# Fitting a nanobody to an acidic surface and a hydrophobic loop

How does a binder grip a surface that is charged in one place and oily just beside it? That was the problem posed by our target, a bacterial DUF2442 domain-containing protein. Its site combined strands rich in carboxylates, which give up their water reluctantly, with a hydrophobic loop.

The target sequence: MLGTATLPKTNSQITSIEDDGFWLLVQNEEFFVPFDRYPDFQNATIQQIFNFEDDGDEFYWADLDIDIELDALRHPDRFPLIFQK

The starting nanobody: EVQLVESGGGVVQPGRSLRLSCAASGFTFSDYYMHWVRQAPGKGLEWIGNIQPGGTTNYNPSLKSLVTISRDDSTNTLYLQMNSLRAEDTAIYYCARFPKASTVLRLGSSRGRYWGKGTLVTVSS

Predicted structure:
């Protein structure tokens, strides 16, 4: 029974952190997470950036309260943030 | 447990105003961004706007002139004031708590996303 179950995790990893964002490896494909779109990562600790959950389609950083769809990294113009400050 | 319960929906004539309420419990309401979202029959979800801790509001530009969001932290209540209602404003209206940054707009509570049951507003003569 999975009516309230959490989604299963996948094996995703952060491969590098740069001054303007970081890279995620998901199923042999790399995706860039830019700080200019997600600025709360820029002053986060390394531990906070590495502490995420994913189900292969969505990534959630509970310490930072950031939720990113994988397709939003592929096609950011088609997946706008629900709200921008 | 986080609970959000909308009220104030019903049948209203075009051109009239309506105020919806959302009662929140199970979390420190004053610490969180709160959102209103609607779904017209046969349509996708449309984000209406939010209100931050401290009261700053942000609105969907297409709805900005028609709606006002407010909050009362002393009673843990979120409000949506809608004016000059039209038939196309007929929808189920949802109260929601979302992550601070998110691209995910889907019904169903999980991972920092919490939704109320919705309240139906029908704009009809």
């Amino acid at each position: 029974m999975l009516g309230t179950a959490t989604l299963p995790k996948t094996n995703s990893q952060i491969t590098s952190i740069e001054d303007d964002g970081f890279w995620l490896l998901v199923q042999n494909e790399e995706f860039f997470v830019p700080f200019d779109r997600y600025p709360d990562f820029q002053n986060a600790t390394i531990q906070q950036i590495f502490n995420f959950e994913d189900d292969g389609d969505e990534f959630y950083w509970a310490d930072l309260d950031i939720d990113i769809e994988l397709d939003a990294l592929r096609h950011p113009d088609r997946f706008p943030l629900i709200f921008q400050k | 447990e986080v609970q959000l319960v909308e009220s104030g929906g019903g049948v209203v004539q075009p051109g009239r105003s309506l105020r919806l309420s959302c009662a929140a419990s199970g979390f420190t309401f004053s610490d969180y961004y709160m959102h209103w979202v609607r779904q017209a029959p046969g349509k996708g979800l449309e984000w209406i706007g939010n209100i931050q801790p401290g009261g700053t509001t942000n609105y969907n530009p297409s709805l900005k002139s028609l709606v006002t969001i407010s909050r009362d932290d002393s009673t843990n209540t979120l409000y949506l004031q809608m004016n000059s209602l039209r038939a196309e404003d007929t929808a189920i209206y949802y109260c929601a708590r979302f992550p601070k940054a998110s691209t995910v707009l889907r019904l169903g509570s999980s991972r920092g996303r919490y939704w109320g049951k919705g309240t139906l507003v029908t704009v009809s003569s």

Every structure and outcome here was a prediction model's presumably reasonable guess, and nothing was measured. Residues are numbered sequentially along each chain, without an antibody scheme.

At the start, the nanobody's third binding loop, CDR3, lay along target Asp65 to Asp67, while framework Trp47 rested against target Ile82 and Phe83. Each design changed the parent sequence, meaning the best nanobody so far.

## Gly112 to Met

Methionine in place of Gly112 underperformed in silico. This CDR3 glycine had grazed target Tyr60. A long side chain may have crowded that spot, but the variant could not be placed reliably.

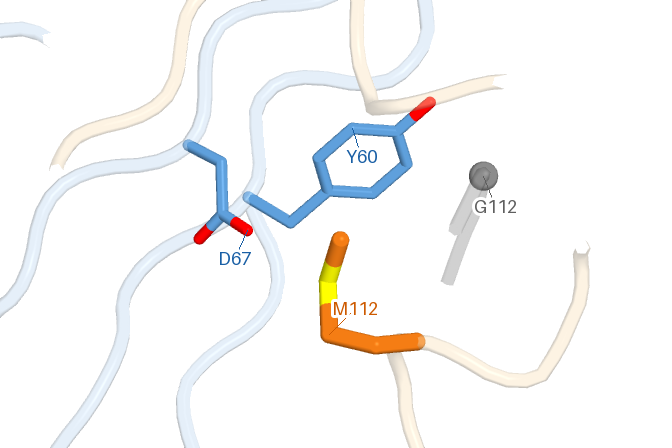
Methionine (orange) in place of Gly112 (gray), overlaid on the parent's pose, with target Tyr60 and Asp67 in blue. These views use one predicted model apiece and draw its polar contacts as dashes; the discussion ignores those that don't recur across predictions.

## Tyr33 to Asp, Ala101 to Gly, Thr103 to Pro

Aspartate in place of Tyr33, glycine in place of Ala101 and proline in place of Thr103 were together disfavored by the calculation. Tyr33, in CDR1, had leaned on target Phe83, and both CDR3 residues had made backbone hydrogen bonds to target Asp67. No dependable complex emerged, and no single change could be blamed.

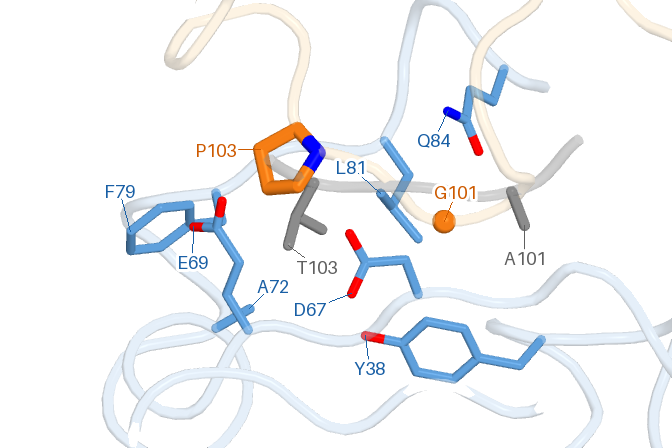
Proline in place of Thr103 and glycine in place of Ala101, near target Asp67, Glu69 and Leu81.

## Ser102 to Val

Valine in place of Ser102 was inferior by the score. The serine's backbone had hydrogen-bonded to that of target Ile82. A branched side chain perhaps hindered this close approach of CDR3, although the new geometry was uncertain.

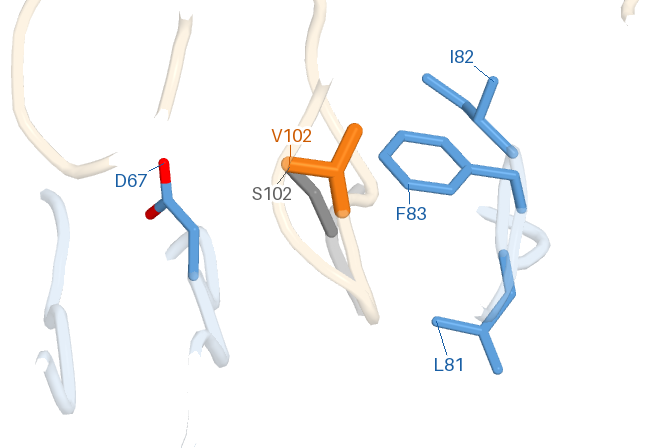
Valine in place of Ser102, beside target Leu81, Ile82 and Phe83.

## Thr103 to Pro

On its own, proline in place of Thr103 underperformed in silico. The threonine had hydrogen-bonded to the backbones of target Asp67 and Glu69. Proline lacks both an amide hydrogen and a hydroxyl, which may explain why no convincing binding mode appeared.

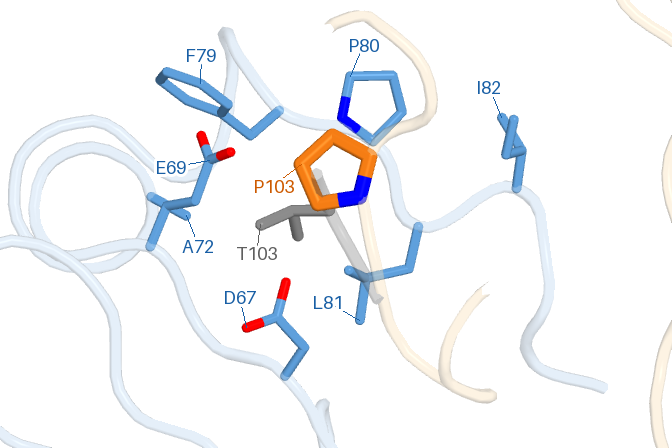
Proline in place of Thr103, with target Asp67, Glu69 and Ala72.

## Arg113 to Tyr

Tyrosine in place of Arg113 was disfavored by the calculation. This CDR3 arginine had formed salt bridges with target Glu58 and Asp67. The variant's placement was unresolved, but a neutral ring presumably left those charges uncompensated.

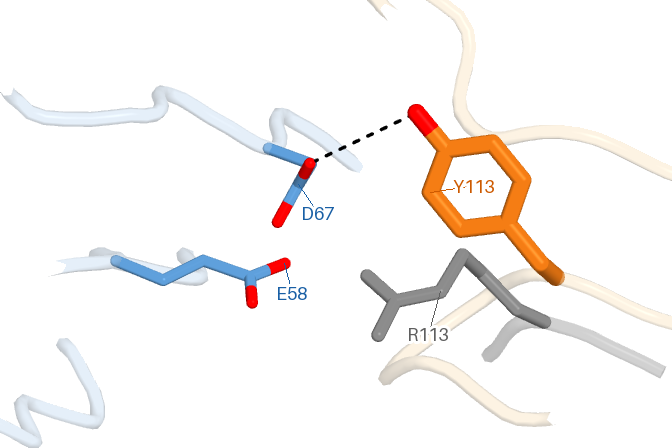
Tyrosine in place of Arg113, near target Glu58 and Asp67.

## Lys100 to Arg

Arginine in place of Lys100 scored about level with the parent sequence and was not kept. It preserved CDR3's salt bridge to target Asp40 and backbone bonding to target Asp65, suggesting that either positive side chain could serve.

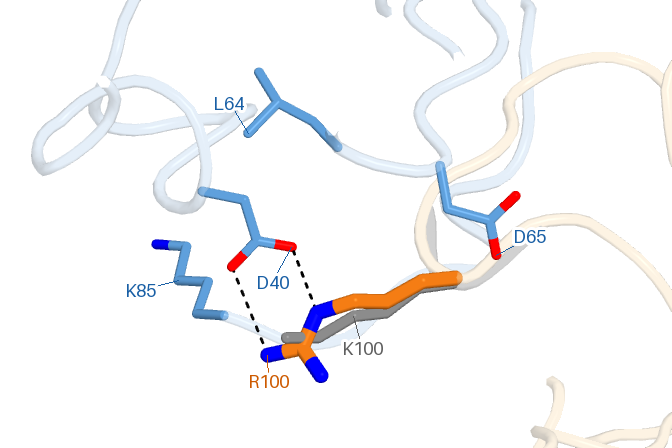
Arginine in place of Lys100, with target Asp40 and Asp65.

## His35 to Leu, Val104 to Tyr, Arg111 to Lys

With leucine in place of His35, tyrosine in place of Val104 and lysine in place of Arg111, the design was inferior by the score. His35, in CDR1, had only brushed target Ile82. In CDR3, Val104 had lain against target Glu58, Asp67 and Glu69, and Arg111 had paired with target Asp55 and Glu58. The new complex was too uncertain to reveal a cause.

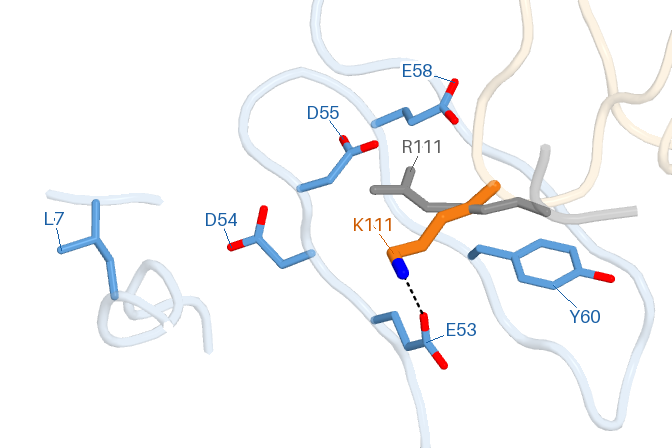
Lysine in place of Arg111, near target Glu53, Asp55 and Glu58.

## Ala101 to Trp

Tryptophan in place of Ala101 made little difference in silico. It kept the backbone bonds to target Asp65 and Asp67, reached target Pro39 and Leu81, and hydrogen-bonded to target Asp40. The extra contact brought no predicted benefit, so alanine stayed.

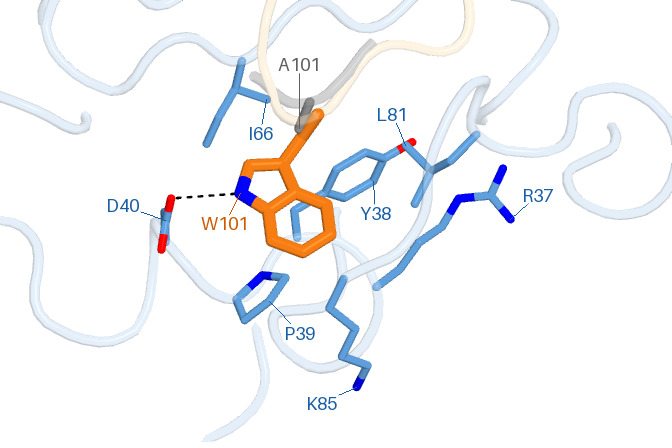
Tryptophan in place of Ala101, among target Pro39, Asp40, Ile66 and Leu81.

## Phe98 to Leu

Leucine in place of Phe98 outperformed the parent sequence in silico and was carried forward. The ring had pressed against target Ile82, which leucine scarcely reached, while binder Arg111 gained contact with target Glu53. Perhaps the smaller residue let CDR3 settle differently, since its own contacts did not explain the gain.

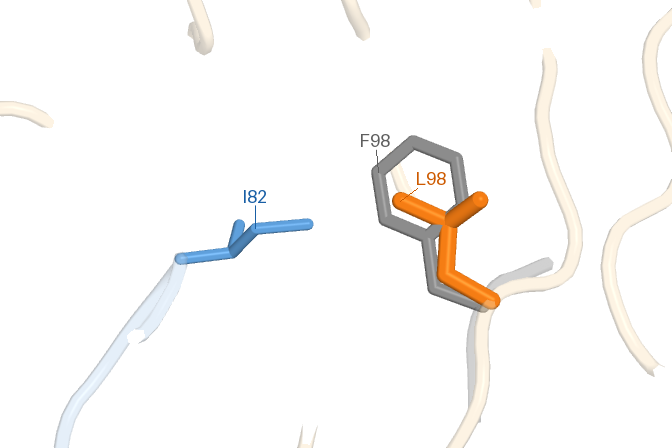
Leucine in place of Phe98, beside target Ile82.

## Ala101 to Gly

Glycine in place of Ala101 was superior by the score and joined Leu98 in the parent sequence. Alanine's backbone bonds to target Asp65 and Asp67 disappeared, as did binder Thr103's bonds to the target backbone. In exchange, binder Tyr32 met target Asp65, binder Pro99 met target Ile66, and binder Lys100 bonded to the backbone of target Leu64. Glycine's flexibility plausibly allowed this rearrangement.

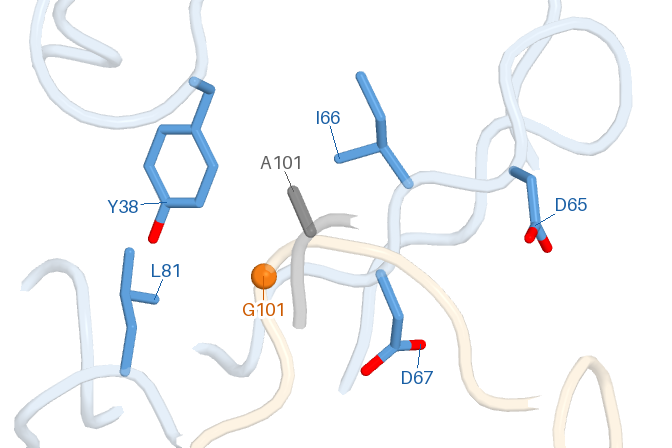
Glycine in place of Ala101, near target Tyr38, Asp65 and Asp67.

## Leu107 to Pro

Proline in place of Leu107 was strongly disfavored by the calculation. Neither residue made lasting contact with the target, so the cost was probably indirect, perhaps through proline restricting the shape of CDR3.

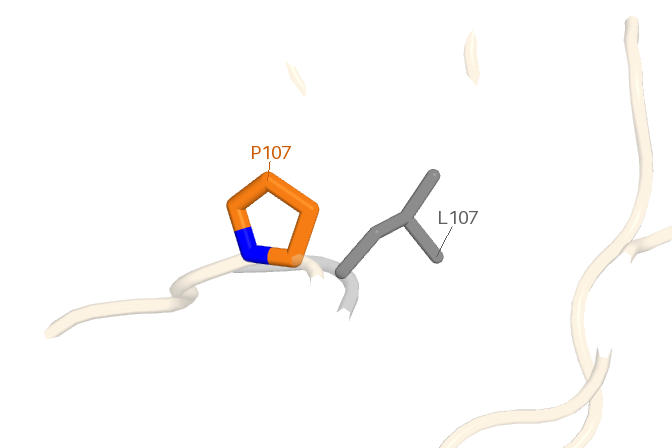
Proline in place of Leu107, with no target residue close enough to draw.

## Phe29 to Ile, Gln52 to Leu, Gly112 to Ser

Isoleucine in place of Phe29, leucine in place of Gln52 and serine in place of Gly112 greatly underperformed in silico. Gln52, in CDR2, had skimmed target Lys85, and Gly112 had skimmed target Tyr60 and Asp65. Phe29 had no stable target contact, but such a phenylalanine often supports CDR1 from within. With no trustworthy complex, loss of that support remained a conjecture.

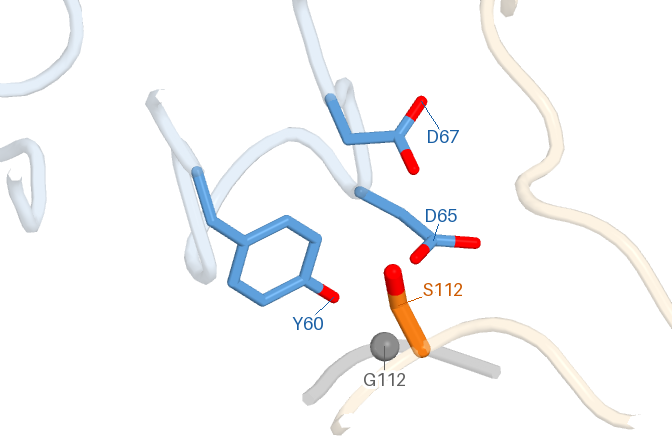
Serine in place of Gly112, with target Tyr60, Asp65 and Asp67.

## Gln52 to Leu, Gly54 to Asp, Gly112 to Ser

Leucine in place of Gln52, aspartate in place of Gly54 and serine in place of Gly112 were favored by the calculation, and all three entered the parent sequence. The two CDR2 positions still had little or no target contact. Ser112, however, nestled against target Tyr60 and hydrogen-bonded to target Asp67, a natural partner for a hydroxyl. The preceding design shared two of these changes, suggesting that Ile29 had hurt there, that Asp54 helped here, or both.

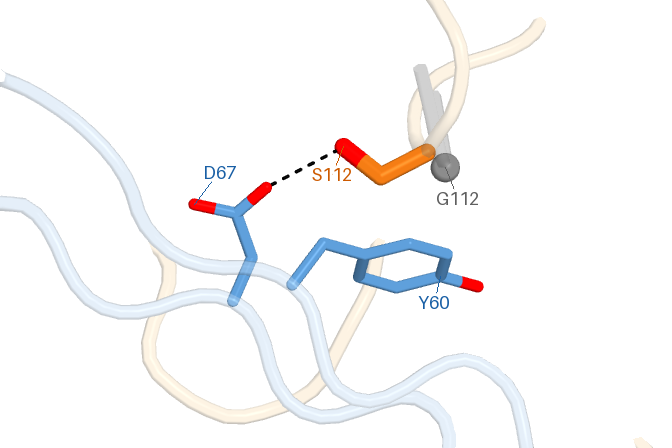
Serine in place of Gly112, beside target Tyr60 and Asp67.

## Asn50 to Gln, Leu105 to Tyr, Ser112 to Thr

Glutamine in place of Asn50, tyrosine in place of Leu105 and threonine in place of Ser112 proved far inferior by the score. Gln50, in CDR2, made fuller contact with target Phe83, and Thr112 retained the bond to target Asp67. Tyr105, in CDR3, touched target Phe79 where leucine had covered target Ile82. That switch was a plausible cause, though never tested alone.

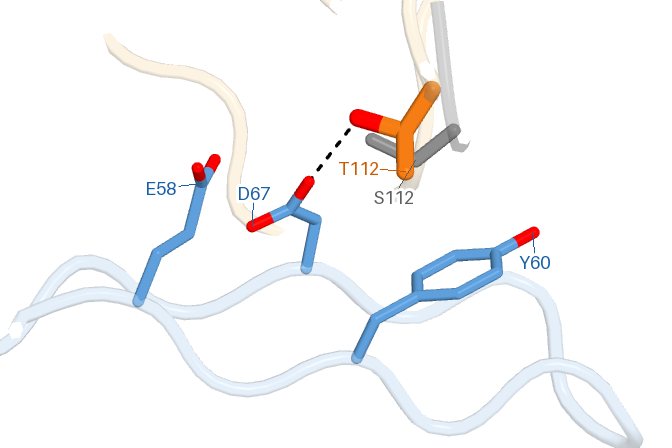
Threonine in place of Ser112, near target Glu58, Tyr60 and Asp67.

## His35 to Val

Valine in place of His35 underperformed by a wide margin in silico. In this parent sequence, the histidine rested on target Phe83. Valine may have been too short to substitute, though the prediction offered no firm arrangement to inspect.

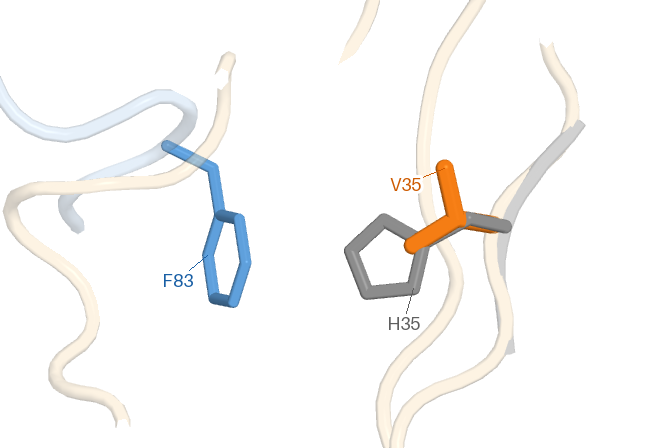
Valine in place of His35, overlaid on the parent's pose beside target Phe83.

## Leu52 to Gln, Lys100 to Arg, Thr103 to Pro

Combining glutamine in place of Leu52, arginine in place of Lys100 and proline in place of Thr103 gave a design heavily disfavored by the calculation. Position 52 lost only a glancing contact, and Arg100 kept the salt bridge to target Asp40. Pro103 gave up threonine's hydrogen bond to target Glu69 and its packing against target Phe79 to Leu81. The nanobody shifted, and its Ser102 lost the backbone bond to target Ile82. Proline, already unfavorable alone, was the likeliest cause.

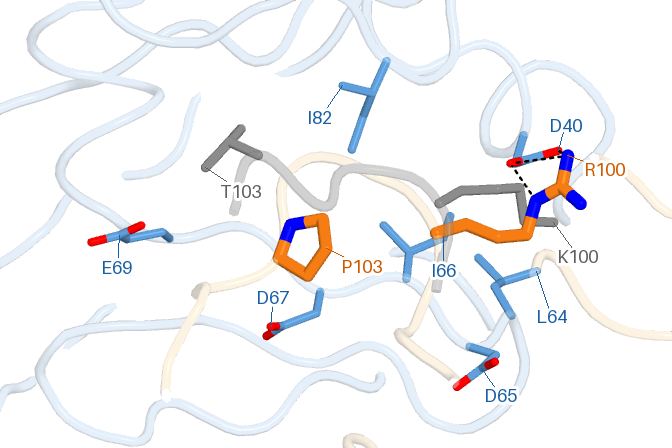
Arginine in place of Lys100 and proline in place of Thr103, with target Asp40, Asp67 and Glu69.

## Asp54 to Gly, Ser112 to Gly, Arg113 to Ala

Glycine in place of both Asp54 and Ser112, with alanine in place of Arg113, was far inferior by the score. Position 54 stayed out of contact, but the serine's bond to target Asp67 and the arginine's salt bridges to target Glu58 and Asp67 all vanished. Depriving those carboxylates of partners probably accounted for much of the drop.

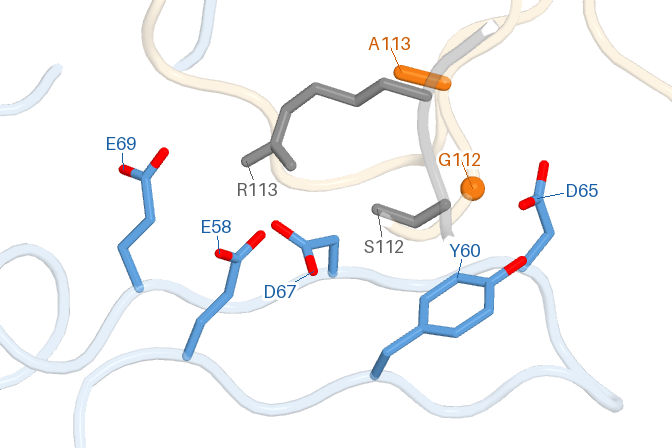
Glycine in place of Ser112 and alanine in place of Arg113, near target Glu58, Tyr60 and Asp67.

## Ser112 to Gly

By itself, glycine in place of Ser112 underperformed in silico. The hydrogen bond to target Asp67 was lost, and contact with target Tyr60 became faint. This isolated a contribution from serine, and the milder drop suggested that the preceding design had also paid for its other changes.

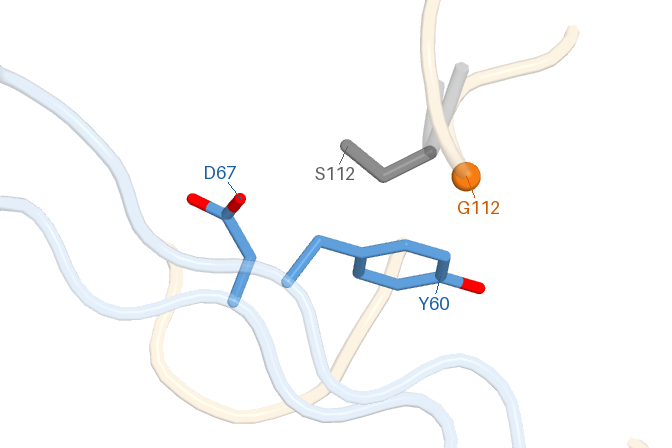
Glycine in place of Ser112, with target Tyr60 and Asp67.

## Gly101 to Asn

Asparagine in place of Gly101 was sharply disfavored by the calculation. Glycine had lightly touched target Tyr38, Asp67 and Leu81, whereas the variant found no reliable position. Bulk alone seemed a poor explanation, since tryptophan had been tolerated in the starting nanobody. The rearranged loop may have become less accommodating.

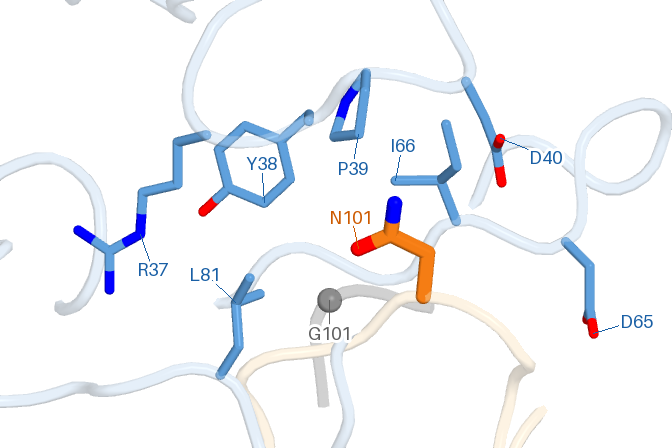
Asparagine in place of Gly101, among target Tyr38, Asp40, Ile66 and Leu81.

## The resulting nanobody

The best design overall carried leucine in place of Gln52 and of Phe98, aspartate in place of Gly54, glycine in place of Ala101 and serine in place of Gly112. It far outperformed the start in silico, and its interface was predicted with confidence.

Its sequence: EVQLVESGGGVVQPGRSLRLSCAASGFTFSDYYMHWVRQAPGKGLEWIGNILPDGTTNYNPSLKSLVTISRDDSTNTLYLQMNSLRAEDTAIYYCARLPKGSTVLRLGSSRSRYWGKGTLVTVSS

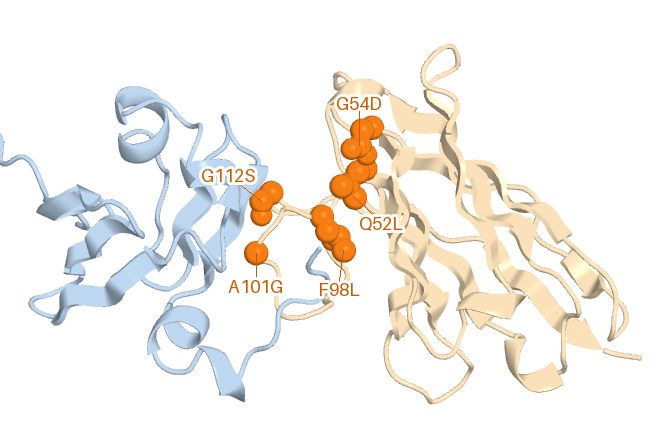
The final complex, with the target pale blue, the nanobody pale orange and the changed side chains as orange spheres.

So what did this target want? Against its acidic surface, the predictions favored positive charges and hydrogen-bond donors. On the binder, that meant lysine or arginine at 100 for target Asp40, Arg111 for target Glu53, and Arg113 for target Glu58 and Asp67. Small hydroxyl side chains completed the pattern, with binder Ser112 facing target Asp67 and binder Thr103 facing target Glu69.

Around target Ile82 and Phe83, the favored design kept the rings of binder Tyr33, His35 and Trp47, the aliphatic Leu105 and the backbone bond from Ser102. Within CDR3, the calculation preferred leucine at 98 and glycine at 101, even though both made less direct contact than the residues they replaced.

The predictions argued against proline at binder positions 103 and 107, valine at 35 and 102, asparagine at 101, methionine at 112, and giving up the positive charge at 113.